The target is endonuclease YncB, of the thermonuclease family, from Brachymonas denitrificans.

Target sequence: MQGAALAAESFPARVLRVVDGDTLWVMPQHEVQVRRAGGALERSGRIKLRIEGIDAPEICQAHGRTAQRFLERWVLQQTVQVHVQGSDRYRRLLVQVQAQDGQDIGAVMVREGHAWSYRTGWTRGIYAAEERAAMREEAGLFADPKARYPRDFRAMHGPCHVVPRQKPMPSR

Starting minibinder sequence: QEMSIESPAFYDEEEKELVFYSPFSDIWYAMKVPEEVVNKAFDYDPETMTFTLKEGLDEDIYDRANDILNAVEETLEANQ

Modelled complex:
């Protein structure tokens, strides 16, 4: 081997599970190396992806199941092209993802009213044009004046799932 | 086979709980889950103590399985 293994910047992968409207599990079509939080480079099996630039409702939030199911029906078991932007402390890759037909999944989720363009400070984010069009057409969640940003929902409701409890057990 | 609970797990029929191990904290966790849901959503290999998500699930069962997997995954992630 002439050089050290390098982190993959882009790779094709099959969608194994759609967690919610902005989070996927995938299996790379070929073995890849990925960089995790802390800088470690490791060979990866299945990978959890967070679609950069969008913010979808939590799965138990209003519109959350609708967003999840739209994405699931579109991409589950399909090959997508993953473009790595970074990683977070939860071992997710932060990504842009193209569907099999070449469409930017993040752009479509916003344009169809299944996610907001992620906002930081004064910016309306990279999908601001899609968001404006979706608002103008009252697509999906943008037709609902009571729709809430996921951050506000999380602050009020906590997690969408039952929280497992610790269970003391002898070693087996 | 492609989506599984990553660590040893089993179903406790008496307590009606899914029990799973975190290698990051060395702690076992449990959550209440109906046995029927676990049986419909997962294949179980007792030699590896692994639940693997079945393919082709009805949407209702998939939603229940997705919730179970989310709870397990978030617990394991919080321990890393």
């Amino acid at each position: 081997m002439q050089g050290a293994a390098l982190a993959a910047e882009s790779f094709p992968a099959r969608v194994l599970r759609v967690v919610d409207g902005d989070t996927l599990w995938v299996m790379p079509q070929h073995e890849v190396q990925v960089r995790r939080a802390g800088g470690a480079l490791e060979r990866s099996g299945r990978i959890k992806l967070r679609i950069e630039g969008i913010d979808a409702p939590e799965i138990c939030q209003a519109h959350g199941r609708t967003a999840q199911r739209f994405l699931e029906r579109w991409v589950l078991q399909q090959t997508v092209q993953v473009h790595v932007q970074g990683s977070d402390r939860y071992r997710r890759l932060l990504v842009q993802v193209q569907a099999q037909d070449g469409q930017d999944i993040g752009a479509v989720m916003v344009r169809e009213g299944h996610a907001w363009s992620y906002r930081t400070g004064w910016t309306r984010g990279i999908y601001a044009a899609e968001e404006r069009a979706a608002m103008r057409e009252e697509a999906g969640l943008f037709a609902d004046p009571k729709a809430r940003y996921p951050r506000d929902f999380r602050a009020m409701h906590g997690p969408c799932h039952v929280v497992p409890r610790q269970k003391p057990m002898p070693s087996r | 086979q492609e989506m599984s609970i990553e660590s040893p797990a089993f179903y406790d029929e008496e307590e009606k709980e899914l029990v799973f191990y975190s290698p990051f904290s060395d702690i076992w966790y449990a959550m209440k889950v109906p046995e029927e849901v676990v049986n419909k959503a997962f294949d179980y290999d007792p030699e590896t103590m692994t639940f693997t998500l079945k393919e082709g699930l009805d949407e209702d069962i998939y939603d229940r399985a997705n919730d179970i997997l989310n709870a397990v995954e978030e617990t394991l992630e919080a321990n890393q």

All structures and outcomes here are computed, so a prediction rather than an assay decides each comparison.

## Step 1

The template, meaning the best design so far, is initially the starting binder. Its loop residue M3 rests against target L16, R17, W25 and R46, and its helical E77 forms a salt bridge with target K48. What do M3R and E77Q do together?

Result: Predicted affinity falls sharply, and the template stays. The variant has no reliable pose. An arginine near target arginines and the loss of a salt bridge could both hurt, but their effects cannot be separated.

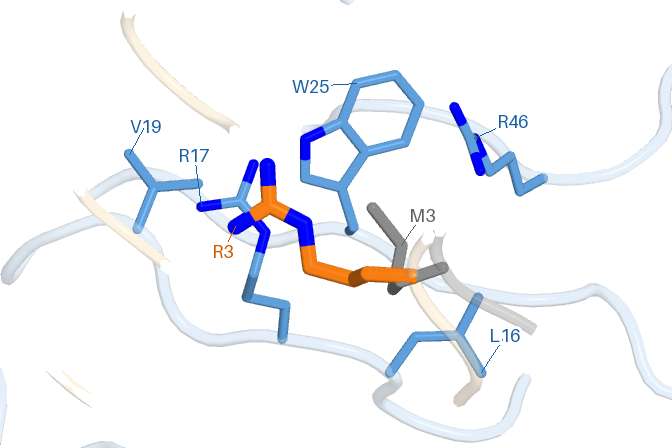
M3R, overlaid on the template's pose, near target L16, R17, W25 and R46, with the old side chain gray, the new one orange and target residues blue. Throughout, dashed lines are the polar contacts of just the one model drawn; some don't hold up in repeat predictions, and the text doesn't count them.

## Step 2

Binder E17, in the second strand, forms salt bridges with target R165 and K167. How does E17Y fare?

Result: It ranks far lower and is dropped. The tyrosine only grazes target Q166, and binder S4 and E6 lose contacts with target R46. This basic target loop probably needs an acidic partner, a role a neutral ring cannot fill.

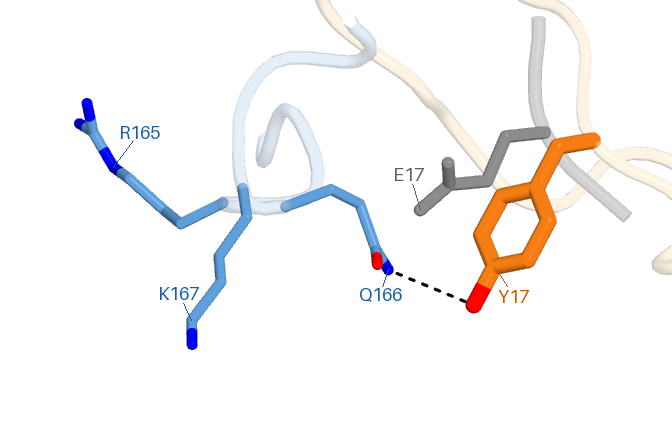
E17Y with target R165, Q166 and K167.

## Step 3

Binder M3 lies against target L16, R17, W25 and R46, while K32, in the third strand, has no lasting target contact. What follows from M3P with K32P?

Result: The calculation favors the pair, which enters the template. P3 makes no stable contact, but P32 packs against target V162, and binder Y62 gains a hydrogen bond to target E72 while losing one to the V18 backbone. The new packing or a stiffer backbone may help. Evidently the methionine's contacts are dispensable in this combination.

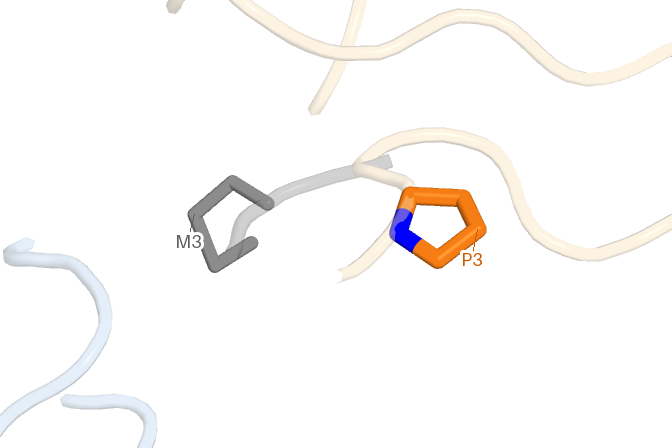
M3P, with the old binder overlaid on the new pose and no target residue near enough to draw.

## Step 4

In the binder's strands, F20 packs against target P164, and A30 pairs with the target R165 backbone and touches K167. Helical E74 hydrogen-bonds to target H161. What is the effect of F20V, A30V and E74I?

Result: The set is computed to be strongly unfavorable and is discarded. V30 keeps the backbone pairing, but V20 no longer reaches P164, and I74 touches H161 without a hydrogen bond. Binder E17 and V19 also lose target K167. A looser hold on this target loop is a plausible cause.

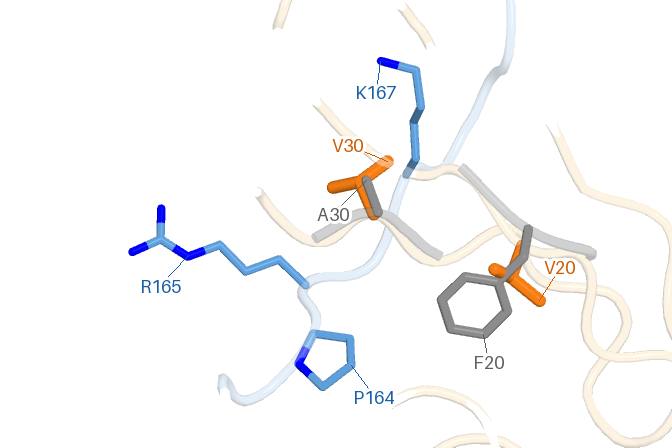
A30V and F20V with target P164, R165 and K167.

## Step 5

Binder loop residue E6 forms a salt bridge with target R46, helical T75 brushes target P164, and terminal Q80 hydrogen-bonds to target R91. How do E6L, T75D and Q80K compare with the template?

Result: They rank much lower, leaving the template unchanged. No dependable pose emerges. Removing an acid near R46 and adding a lysine near R91 may both suit this basic surface poorly.

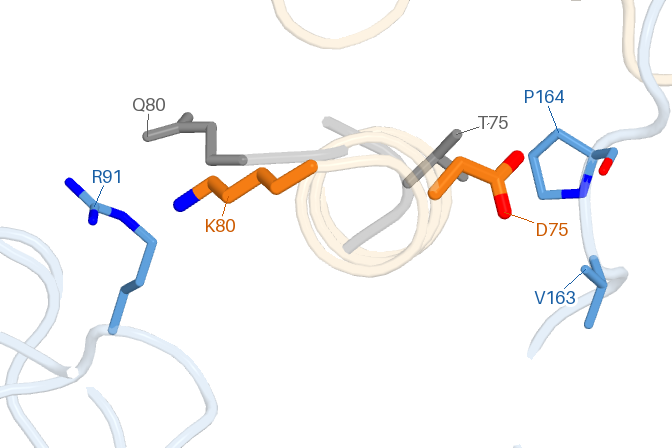
T75D and Q80K, overlaid on the template's pose, near target R91, V163 and P164.

## Step 6

In the binder's second helix, N70 hydrogen-bonds to target R17. E73 forms a salt bridge with that arginine and both packs against and hydrogen-bonds to target W25. What happens with N70F and E73D?

Result: The pair is heavily disfavored by the calculation and is not kept. The binder docks differently, with F70 against target Y90 and R92, and D73 at R89 and Y90. The ring may be too bulky for the original site, or the aspartate too short to reach both R17 and W25.

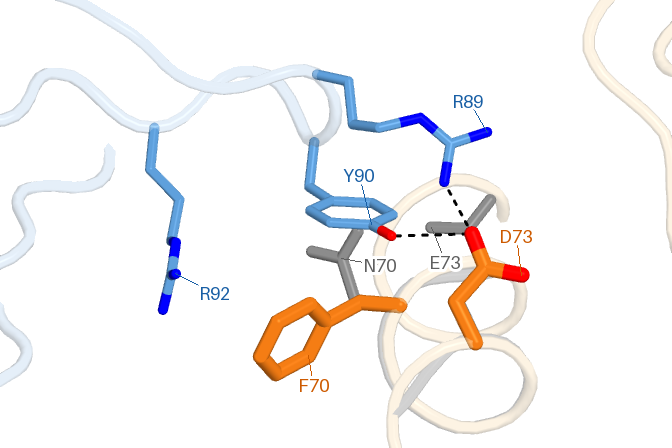
E73D and N70F with target R89, Y90 and R92, the old binder overlaid on the new pose.

## Step 7

Binder S4, in the opening loop, now has no consistent target contact, and N70 hydrogen-bonds to target R17. Where do S4D and N70I leave the design?

Result: Predicted affinity drops steeply, so the template stands. In a different pose, D4 skims target R89 and I70 lies against Y90 and R92. These contacts do not reveal which mutation drives the move.

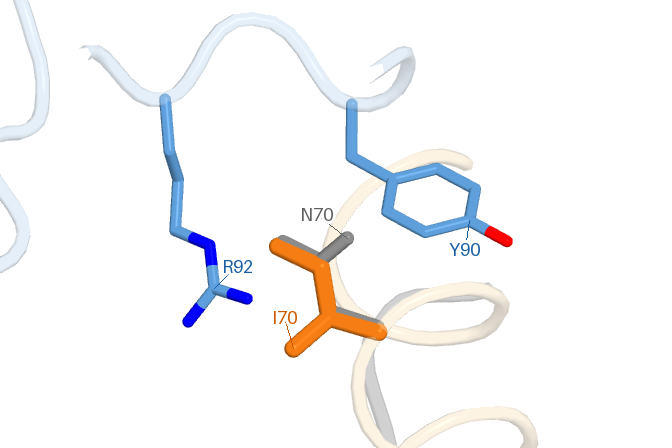
N70I with target Y90 and R92, the old binder overlaid on the new pose.

## Step 8

Binder I27, in the third strand, touches target Q166, while E73 engages target R17 and W25. What comes of I27L with E73K?

Result: The variant ranks far below the template and is set aside. Its pose is uncertain. The charge reversal is the likelier culprit, since it would put a lysine beside target R17 and K48, though I27L is not tested alone.

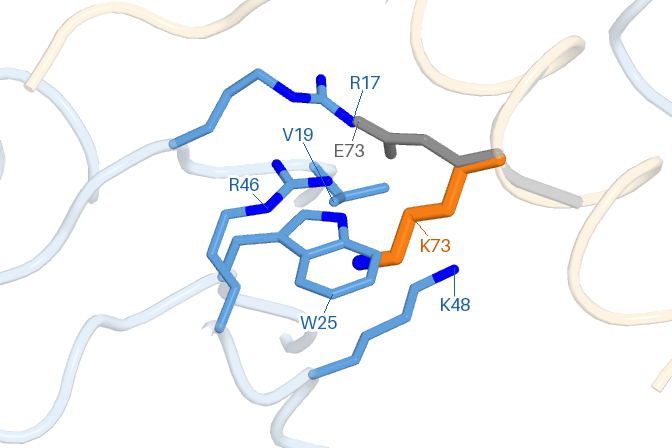
E73K, overlaid on the template's pose, near target R17, W25, R46 and K48.

## Step 9

Binder E2, in the opening loop, lightly contacts target M27. Neither S4 nor helical R64 holds on to the target. How do E2P, S4D and R64K fare?

Result: Predicted affinity rises, and the template takes all three. P2 settles against target L16, M27 and S44, D4 makes a backbone hydrogen bond to R46, and K64 stays unengaged. Binder E73 also gains a salt bridge to target K48. A nonpolar proline and an added acid plausibly suit this hydrophobic patch bordered by arginines, though no single mutation can be credited.

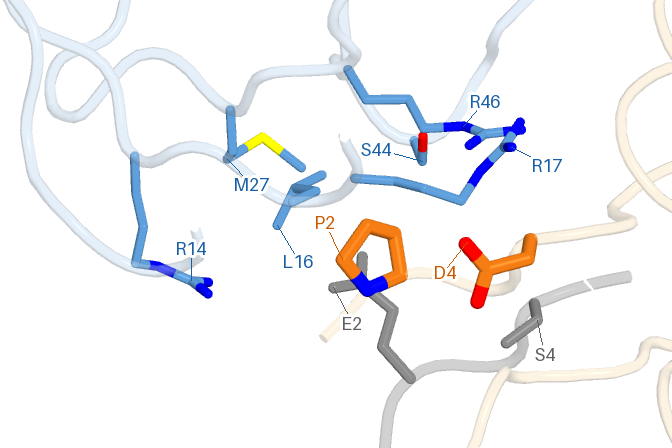
E2P and S4D with target L16, R17, M27, S44 and R46.

## Step 10

Binder N66, in the second helix, hydrogen-bonds to target R17 and the backbone of target V19. What does N66D do?

Result: It is computed to be highly unfavorable and is rejected. The binder adopts another pose, where D66 touches target W25 and forms salt bridges with K48 and R91. Aspartate cannot donate a hydrogen bond as asparagine does, which may cost the backbone contact. Extra acid does not help everywhere on a basic target.

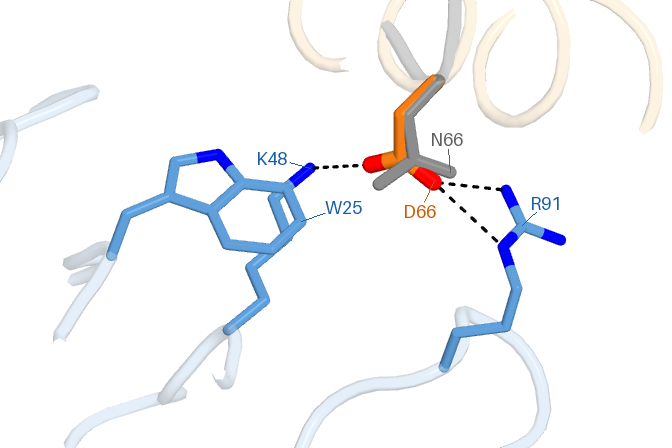
N66D with target W25, K48 and R91, the old binder overlaid on the new pose.

## Step 11

Binder E36, in the first helix, makes no regular target contact. In the second helix, L69 packs against target R17 and E74 hydrogen-bonds to target H161. What is the outcome of E36S, L69F and E74D?

Result: The calculation strongly disfavors them, and the template is retained. F69 and D74 keep the same partners, and S36 remains unengaged. Binder P2 loses target L16 and M27, but the contacts offer no clear explanation for so large a fall.

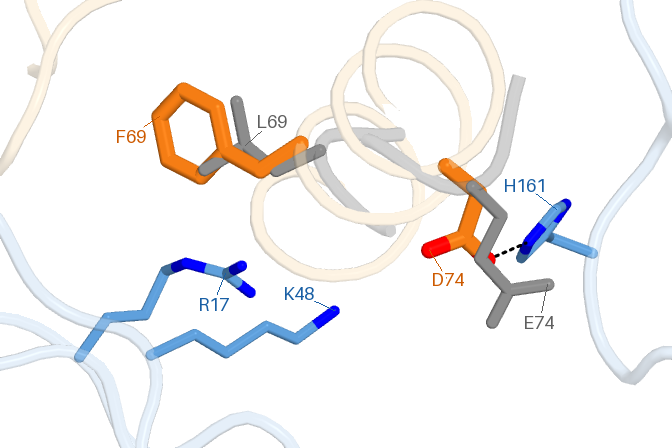
E74D and L69F with target R17, K48 and H161.

## Step 12

On the binder's second helix, D63 touches target R65 and forms a salt bridge with target R69, while N70 hydrogen-bonds to target R17. How does D63F with N70D rank?

Result: It ranks lower and is not carried forward. The pose changes, putting F63 against target L16, R17, W25 and R46 and pairing D70 with K48. Losing the acid that faces the target's arginine-rich helix may release the original arrangement.

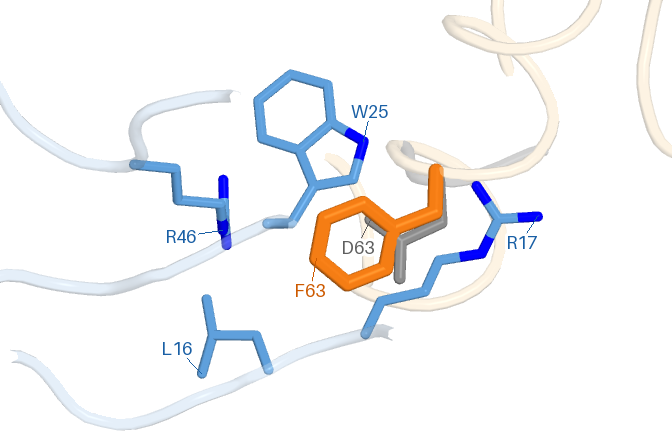
D63F with target L16, R17, W25 and R46, the old binder overlaid on the new pose.

## Step 13

Binder E6 now hydrogen-bonds to the backbone of target R43 and S44, close to the like-charged E42. Strand residue L53 grazes target R17, and Q80 hydrogen-bonds to target R91. What do E6A, L53V and Q80M bring?

Result: Predicted affinity falls, and the template holds. None of the new residues keeps a stable target contact, and binder D4 loses its hydrogen bond to target R46. The lost polar contacts probably outweigh any relief from repulsion by E42.

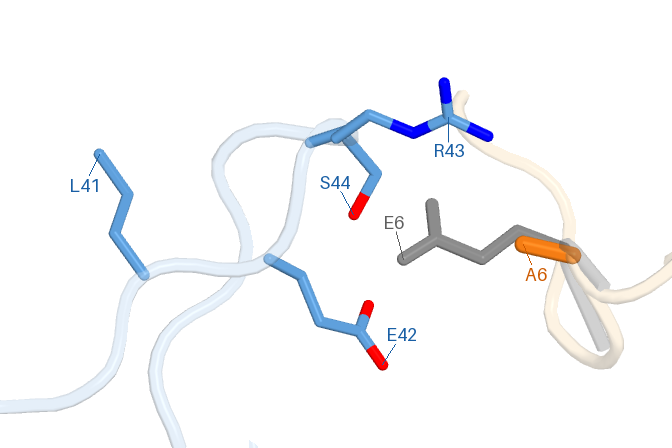
E6A with target L41, E42, R43 and S44.

## Step 14

Binder F20 rests on target P164, and A30 pairs with the target R165 backbone beside K167. What happens with F20S and A30D?

Result: The pair ranks far lower and is abandoned. D30 preserves the backbone pairing but forms no salt bridge, S20 loses P164, and the pose shifts. As in step 4, a smaller residue at 20 accompanies a larger one at 30, so either lost packing or crowding could be responsible.

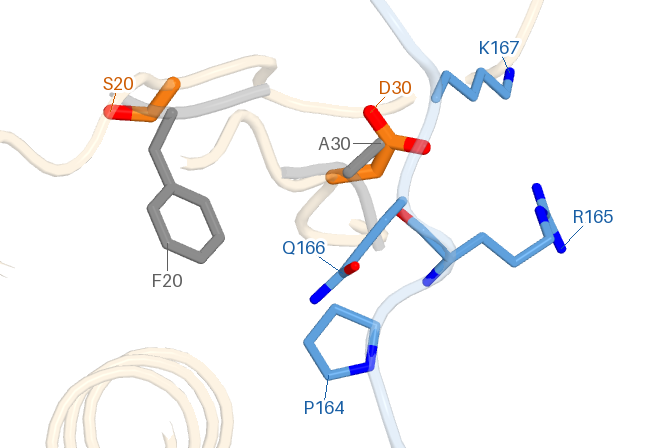
A30D and F20S with target P164, R165, Q166 and K167.

## Step 15

Binder N70 still hydrogen-bonds to target R17. What does N70I do alone on the present template?

Result: It is computed to be favorable and joins the template. I70 gives up the hydrogen bond and packs against target V19 and I59, so covering this hydrophobic patch appears to be worth more. Step 7 also combined D4 with I70, but lacked P2 and K64, suggesting that the benefit depends on the rest of the binder.

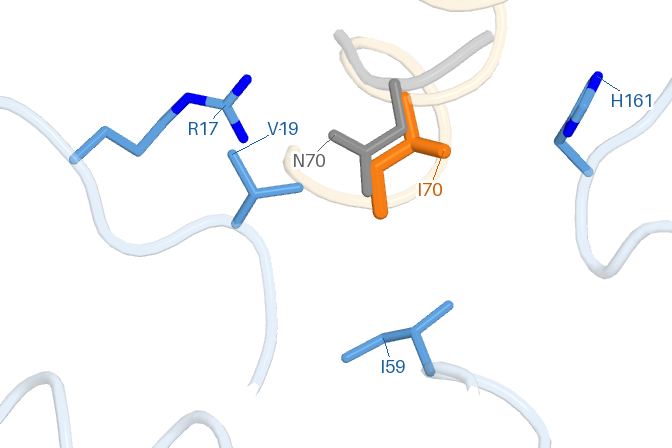
N70I with target R17, V19, I59 and H161.

## Step 16

In the binder's third strand, W28 pairs with the target K167 backbone and touches M169, while Y29 lies along target P164, R165 and Q166. How do W28I and Y29E fare?

Result: Predicted affinity falls a long way, and neither is adopted. Both positions lose their hold on the target, the pose shifts, and binder E17 loses its salt bridge to target R165. The aromatic side chains probably support the strand pairing.

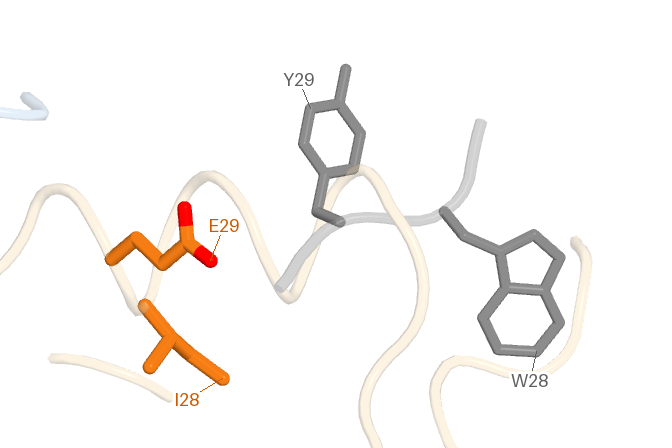
Y29E and W28I, with the old binder overlaid on the new pose and no target residue near enough to draw.

## Step 17

Binder I70 packs against target V19 and I59. What is the effect of I70W?

Result: It is strongly disfavored by the calculation, and I70 stays. No convincing pose is found. Tryptophan is probably too large for the site, which is consistent with the altered pose of the phenylalanine variant in step 6.

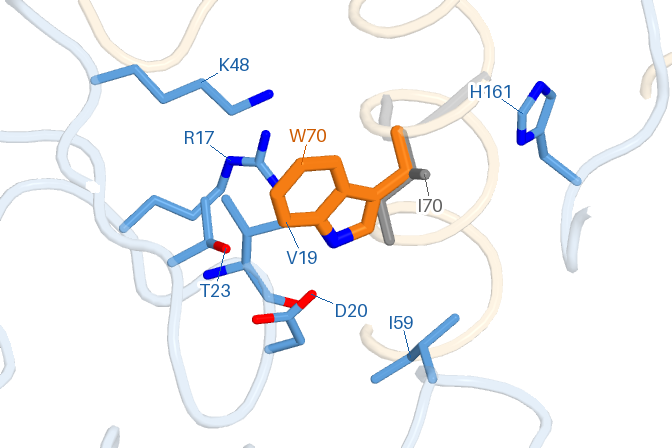
I70W, overlaid on the template's pose, near target R17, V19, I59 and H161.

## What the target wants

The best design comes from step 15 and carries E2P, M3P, S4D, K32P, R64K and N70I. It ranks far above the start, with a confidently predicted interface.

Final sequence: QPPDIESPAFYDEEEKELVFYSPFSDIWYAMPVPEEVVNKAFDYDPETMTFTLKEGLDEDIYDKANDILIAVEETLEANQ

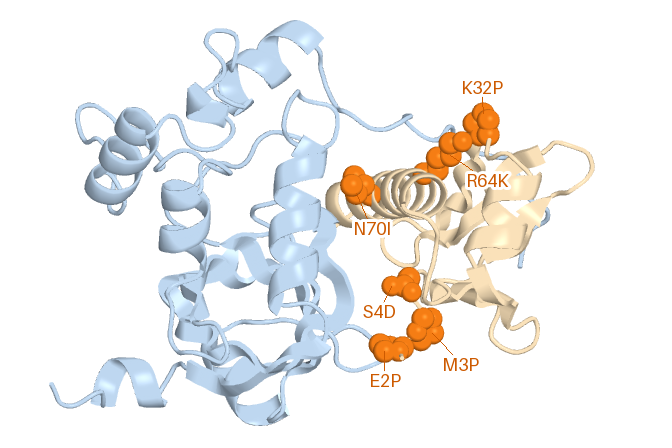
The final complex, with the target pale blue, the binder pale orange and side chains that differ from the start as orange spheres.

The predictions favor a binder helix that combines acids with precise polar and nonpolar contacts. Binder E59, D63 and D67 face target R65, R69 and R73, while E73 and E77 meet target R17 and K48. Position 66 prefers asparagine to aspartate beside the target V19 backbone. Position 70 suits a medium-sized hydrophobic residue, isoleucine, against target V19 and I59, at least in the final background.

Along the target loop from P164 to M169, the predictions favor backbone pairing through binder W28 and A30, aromatics at 20, 28 and 29, and an acid at 17. In the binder's opening loop, they favor P2 against target L16 and M27, with D4 and E6 near target R17 and R46. Much of this rests on grouped mutations, and the clearest single-position evidence is at 17, 66 and 70.

The calculations argue against placing positive charges beside the target's arginines and lysines, removing established salt bridges, trimming the strand aromatics, or putting a bulky ring at position 70.